The target is the RRM domain of Msa1, the multicopy suppressor of sporulation protein from Schizosaccharomyces pombe.

Target sequence: ACLFVASLNSSRSEEELTATVKDYFQQWGPLLHVKVLKDWLQRPYSFVQFQNTDDASKALSEAQNTILDGRHIRIERAKV

Starting minibinder: QSSGRLHRARVIVDGRTYDGSYRVMEDDDDDDGTYHYNVSWFDDRENDWLDKKFKAPRDARTYRDGNFTFRRLN

Here is the predicted structure of the unmutated complex.
């Protein structure tokens, strides 16, 4: 199960964001993958792949619009 | 379709079909009738997320560049 996470702090390197996102989302359960990418405007976004679908569902609900590294993040479910 | 929201796509790369996602960037102000697309998919053979960026009309149903094919699903 995979989440799309946007509105990440653009002042961080991709390596820093990967670590930050991994540390934040692993509180809802074990992760298989975290990938940080950039859009056309160089704004970072991430795909966070959970091992368990139930954990992804809880994270989607509970982390929505919470503050990560100073920014309110936006989360959507991504089809994998 | 709302700009910036994640939508579903079918992605074909080198003859392999993937379930993918796309967004149309809401900040596109070119005014030439084209919009920036950001397409993403997971390649289970590479165990990695890949992406492709291109310009196409707002309601493009398909896009092809070499061995890459995008098809809009919603």
């Amino acid at each position: 199960a995979c989440l799309f996470v946007a509105s990440l702090n653009s002042s961080r390197s991709e390596e820093e964001l990967t670590a930050t996102v991994k540390d934040y989302f692993q509180q809802w359960g074990p992760l298989l993958h975290v990938k940080v990418l950039k859009d056309w405007l160089q704004r970072p976004y991430s795909f966070v792949q959970f091992q368990n679908t139930d954990d992804a569902s809880k994270a989607l609900s509970e982390a929505q619009n919470t503050i990560l590294d100073g920014r309110h993040i936006r989360i959507e479910r991504a089809k994998v | 379709q709302s700009s910036g929201r994640l939508h579903r796509a079918r992605v074909i790369v080198d003859g392999r079909t993937y379930d993918g996602s796309y967004r149309v960037m809401e900040d596109d102000d070119d005014d030439d009738g084209t919009y920036h697309y950001n397409v993403s998919w997971f390649d289970d053979r590479e165990n990695d997320w890949l992406d492709k960026k291109f310009k196409a009309p707002r309601d493009a149903r398909t896009y092809r560049d070499g061995n890459f094919t995008f098809r809009r699903l919603n």

All structures and binding outcomes here are computed predictions about the interface, untested by experiment.

The first step, G4W in a binder loop, leaves predicted binding about the same. Gly4 makes a backbone hydrogen bond to the target's Arg74, whereas tryptophan lies against the target's Ala6, Ser7 and Arg43. Elsewhere, the binder's Arg23 gains a salt bridge to target Asp39 but also approaches the like-charged Arg43. These gains and losses may cancel. The starting design remains the reference, the best design so far, on which each new mutation is made.

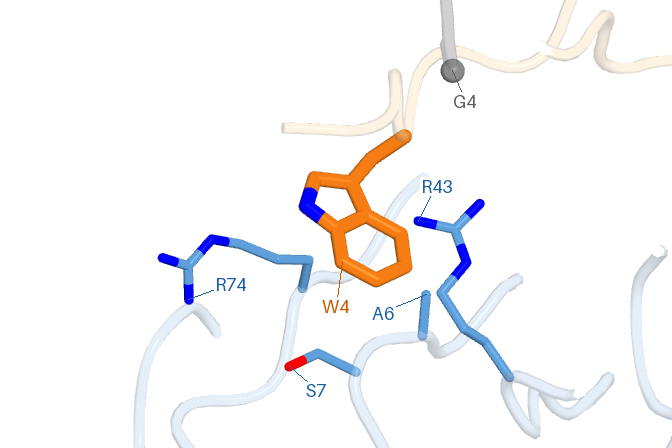
G4W with target Ala6, Ser7, Arg43 and Arg74, showing the old side chain in gray, the new one in orange and the target's residues in blue. Here and below, any dashes link polar atoms that lie close in one sampled model; some don't hold up in repeat predictions, and the text doesn't count them.

D19P, in the binder's second strand, is also expected to make little difference to affinity. Aspartate rests against the target's Lys79 and proline against neighboring Val80, apparently an even exchange. The reference keeps Asp19.

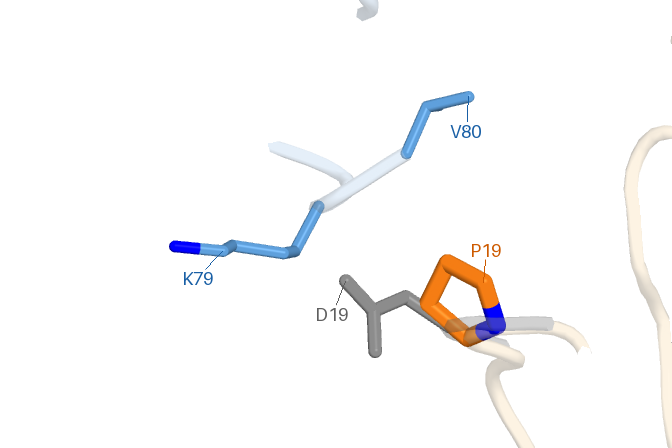
D19P beside target Lys79 and Val80.

With D51W in the fourth strand, the binder is predicted to bind far more weakly. Asp51 sits against the target's Leu37, which might seem to invite a hydrophobic partner, but the tryptophan variant cannot be placed reliably on the target. The large ring may not fit, though that is only an inference. The mutation is dropped.

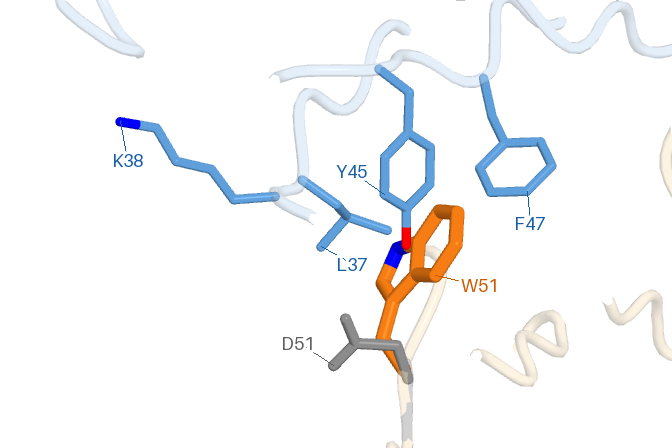
D51W laid onto the earlier design's pose, with target Leu37, Lys38, Tyr45 and Phe47.

The loop mutation R5K has no appreciable effect on predicted binding. Arginine and lysine both carry a positive charge, and both only graze the target's Glu76. A backbone hydrogen bond between binder Asn47 and target His33 disappears at no evident cost. Arg5 stays.

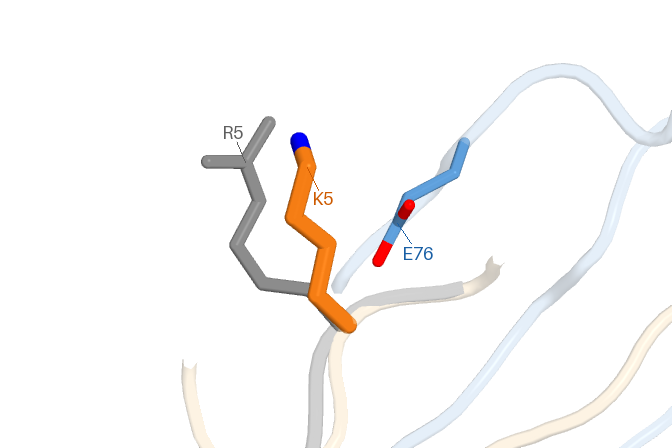
R5K next to target Glu76.

Next comes N47D in the fourth strand, and expected affinity holds steady. Aspartate gives up the backbone hydrogen bond to the target's His33 and retains only a glancing contact, again suggesting that this bond contributes little. The reference is unchanged.

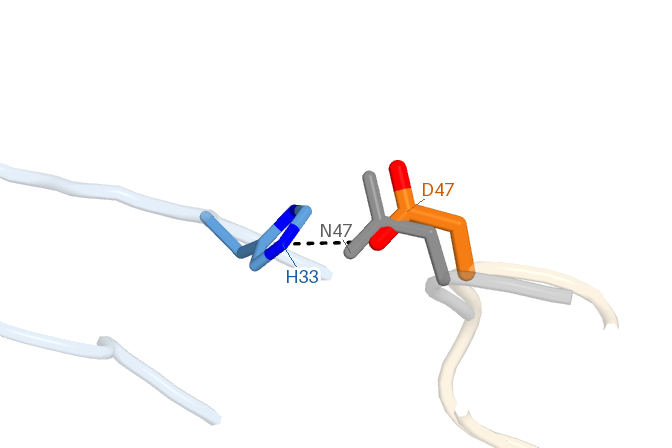
N47D with target His33.

L6F, in the loop before the first strand, is expected to reduce affinity sharply. Leu6 nestles against the target's Phe4 and Ala78 and makes a backbone hydrogen bond to its Glu76. With phenylalanine, no trustworthy bound arrangement emerges. Both side chains are hydrophobic, so the site may depend on leucine's size and branched shape. Leu6 is retained.

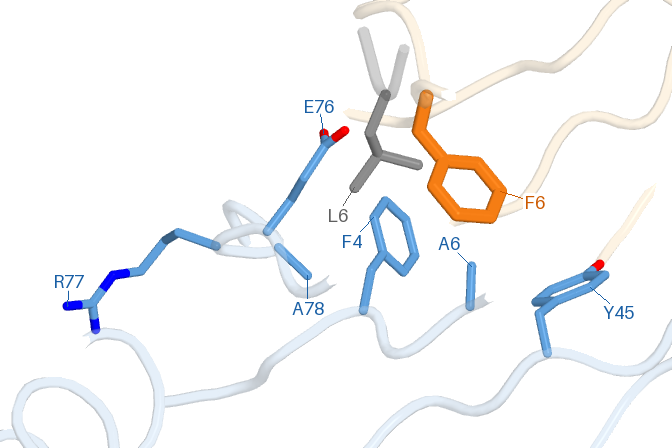
L6F among target Phe4, Ala6, Tyr45, Glu76, Arg77 and Ala78.

Back in the fourth strand, N47F is predicted to bind about as tightly as the reference. The ring leans on the target's His33 in place of asparagine's backbone hydrogen bond. Amide, acid and aromatic side chains thus fare alike here, and the mutation is not kept.

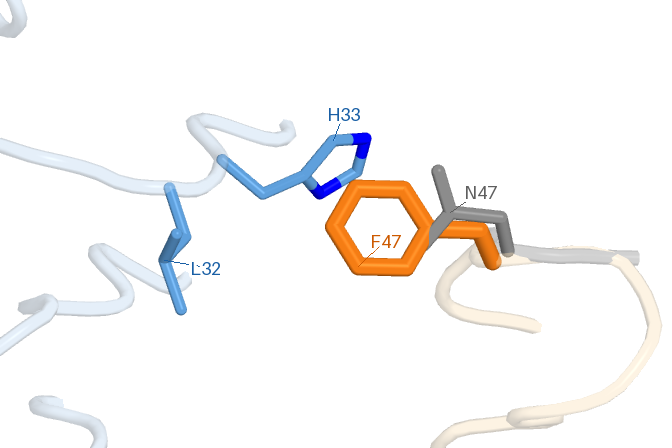
N47F near target Leu32 and His33.

Predicted binding is weaker with the loop mutation L6S. The variant's position on the target is uncertain, so its contacts cannot be read. A small polar serine plausibly cannot replace leucine's hydrophobic contact with the target's Phe4 and Ala78. The reference again keeps leucine.

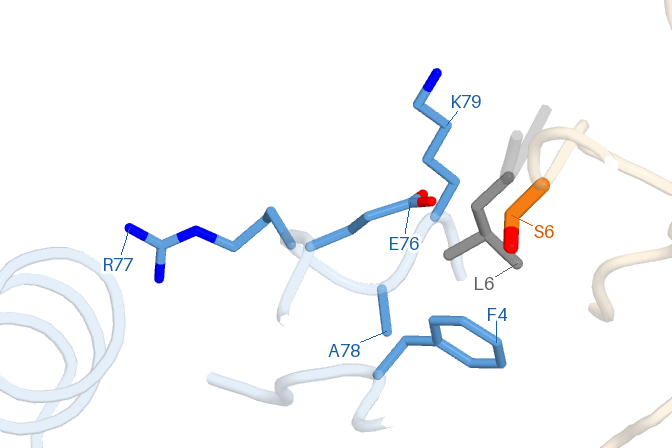
L6S with target Phe4, Glu76, Arg77, Ala78 and Lys79.

R23F, in the second strand, is expected to enhance affinity. Arg23 lies against the target's Phe4 and Tyr45, and phenylalanine keeps both contacts while adding the target's Asp39. Binder Met25 also reaches target Leu41, although binder Asn38 loses its hydrogen bond to Tyr45. A neutral ring probably suits these aromatic neighbors better than a charged group that is costly to shield from water. This variant becomes the reference.

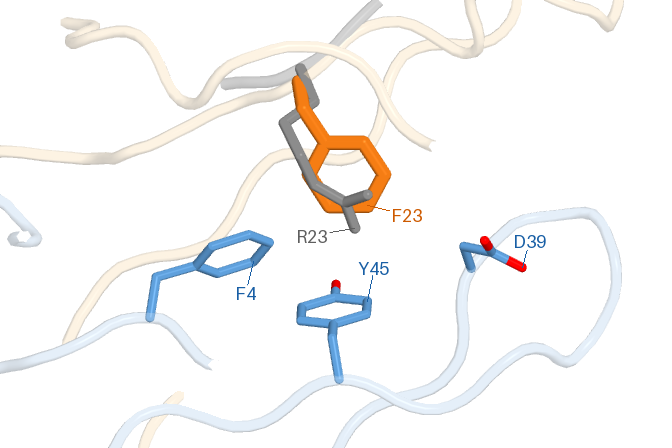
R23F with target Phe4, Asp39 and Tyr45.

On that background, S40F in the third strand is predicted to bind more weakly. Serine touches the target's Phe47, and phenylalanine reaches its Phe4 as well. Among other shifts, however, binder Leu6 leaves target Ala78 and settles against Glu76. The new ring may be crowding a neighbor out of a useful position, so an added contact need not be a net gain. Ser40 stays.

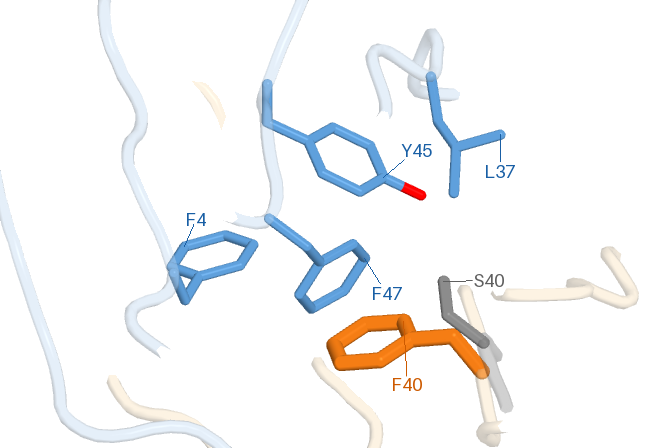
S40F among target Phe4, Leu37, Tyr45 and Phe47.

N38D, also in the third strand, leaves expected affinity essentially unchanged. Asn38 rests against the target's Asp39, while aspartate restores the hydrogen bond to its Tyr45. Binder Arg8 gains contact with target Lys79, but binder Lys55 loses touch with target Trp40. The changes appear to balance, and the mutation is set aside.

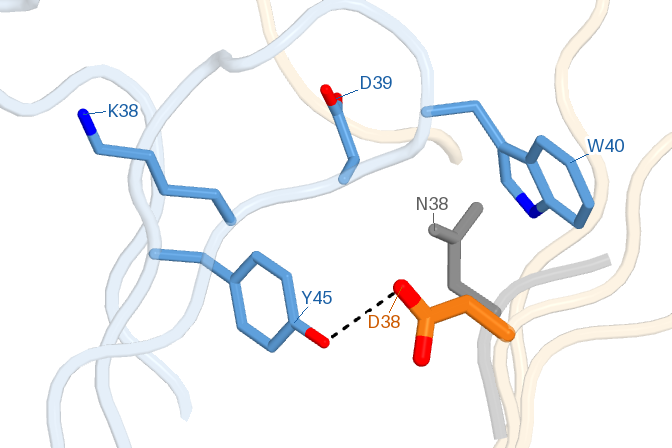
N38D with target Lys38, Asp39, Trp40 and Tyr45.

The next step puts L6Y in the binder's opening loop, and predicted binding is much weaker. Tyrosine still meets the target's Phe4 but lacks leucine's contact with Ala78 and backbone hydrogen bond to Glu76. Binder Phe23 also parts from Phe4, and binder Ser3 and Asn47 lose backbone hydrogen bonds to the target. New contacts from binder Asp48 to target His33 and Lys35 evidently do not compensate, and the variant is discarded. With two larger residues and a smaller one all faring worse, a close fit for leucine is the likely explanation.

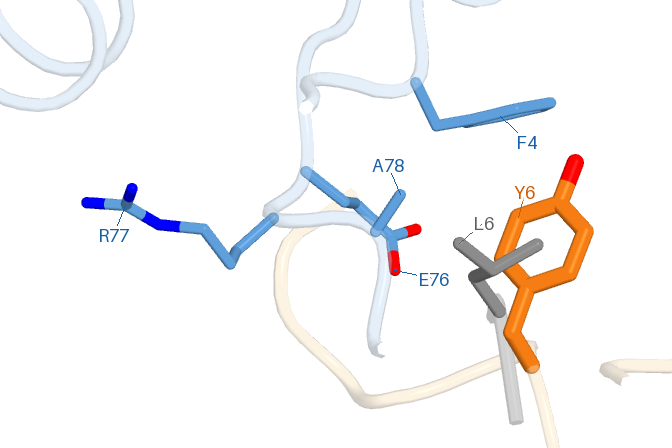
L6Y beside target Phe4, Glu76, Arg77 and Ala78.

Y37L in the third strand makes little difference to predicted binding. Either residue forms a backbone hydrogen bond to the target's Trp40, an interaction that does not require a particular side chain. Tyr37 remains in the reference.

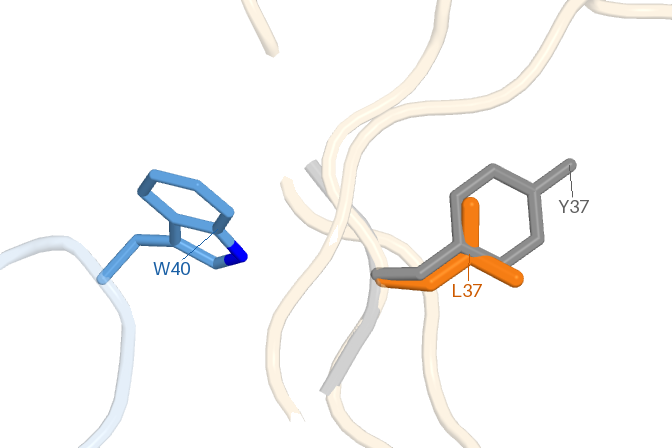
Y37L next to target Trp40.

One position along, N38S is expected to leave affinity about where it is. The shorter serine only brushes the target's Asp39, Trp40 and Tyr45, where asparagine sits firmly against Asp39. The binder's first two residues pick up contacts with target Ser7, Arg71 and Arg74, while its Lys55 loses Trp40. Position 38 seems tolerant of small polar side chains, and Asn38 is kept.

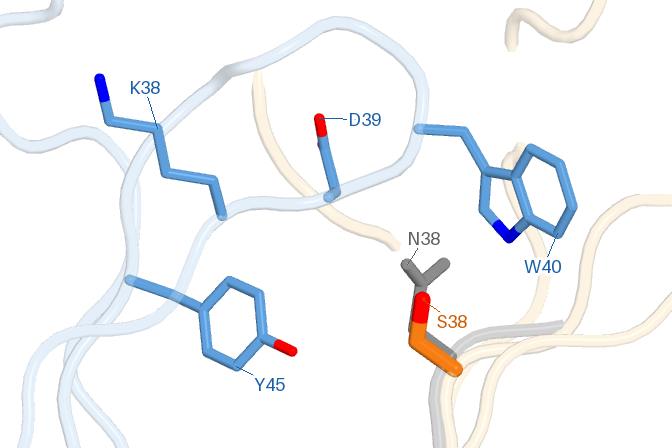
N38S with target Lys38, Asp39, Trp40 and Tyr45.

With S21F in the second strand, the binder is predicted to bind more tightly. Serine contacts only the target's Phe47, whereas phenylalanine spans Phe47, Ala78, Lys79 and Val80. Binder Trp49 also gains a hydrogen bond to target Gln49, while the bond from binder Asn47 to target His33 is lost. The same substitution is unfavorable at position 40, but here the ring appears to have room to cover a largely nonpolar surface. S21F joins R23F in the reference.

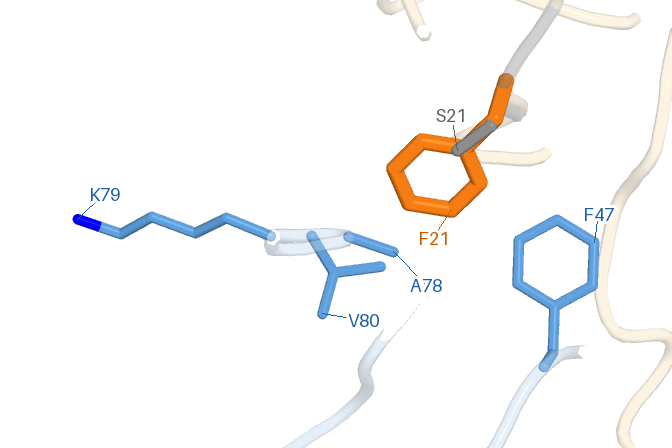
S21F with target Phe47, Ala78, Lys79 and Val80.

Predicted binding is stronger with R8T in the first strand. Arg8 makes only marginal contact with the target's Lys79, while threonine sits against its Val80. Binder Ser3 also gains a hydrogen bond to target Arg74. Removing a positive charge near lysine may help, as may offering valine a compact, partly nonpolar partner, though this step cannot separate the effects. The mutation is carried forward.

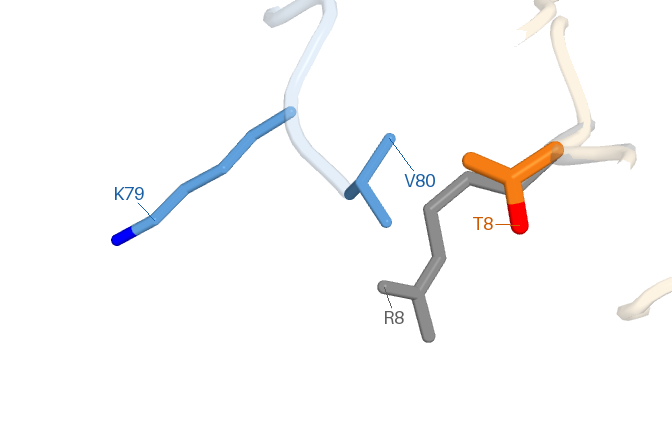
R8T beside target Lys79 and Val80.

The best design overall combines R8T, S21F and R23F. It is predicted to bind far more tightly than the starting design, and its interface is modelled with confidence.

Final minibinder: QSSGRLHTARVIVDGRTYDGFYFVMEDDDDDDGTYHYNVSWFDDRENDWLDKKFKAPRDARTYRDGNFTFRRLN

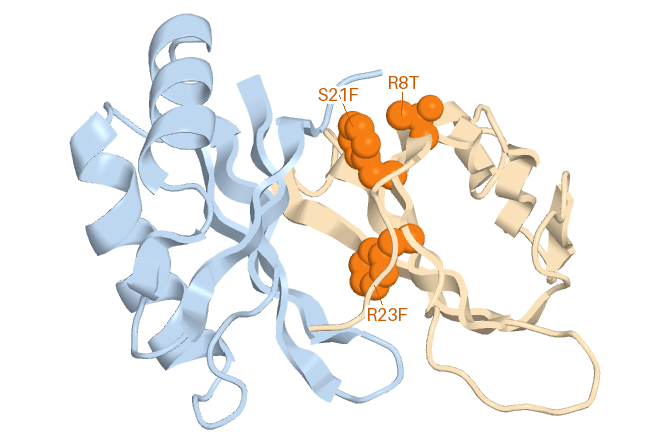
The final complex, with the target in pale blue, the binder in pale orange and the side chains that differ from the start as orange spheres.

Taken together, the predictions favor a binder that covers the target's Phe4, Tyr45 and Phe47, along with the stretch from Ala78 to Val80, using well-fitted hydrophobic side chains. On the binder, that means leucine at position 6, phenylalanine at 21 and 23, and a compact, uncharged threonine at 8. Small serine is preferred to phenylalanine at 40, where in the final model it touches target Phe47 and hydrogen bonds to Tyr45.

Around this center, binder Trp49 lies against target Cys2, Lys35, Phe47 and Gln49, and binder Asp48 forms a salt bridge with Lys35. The binder's Met25, His36, Lys53 and Lys55 gather around target Trp40. None of these binder residues is varied, so their value is inferred from the structure alone. Binder positions 4, 5, 19, 37, 38 and 47 accept the substitutions tried without clear benefit. The predictions argue against an aromatic ring or serine at 6, phenylalanine at 40 and tryptophan at 51, and they appear to reward added bulk only where it covers nonpolar target surface without displacing a well-placed neighbor.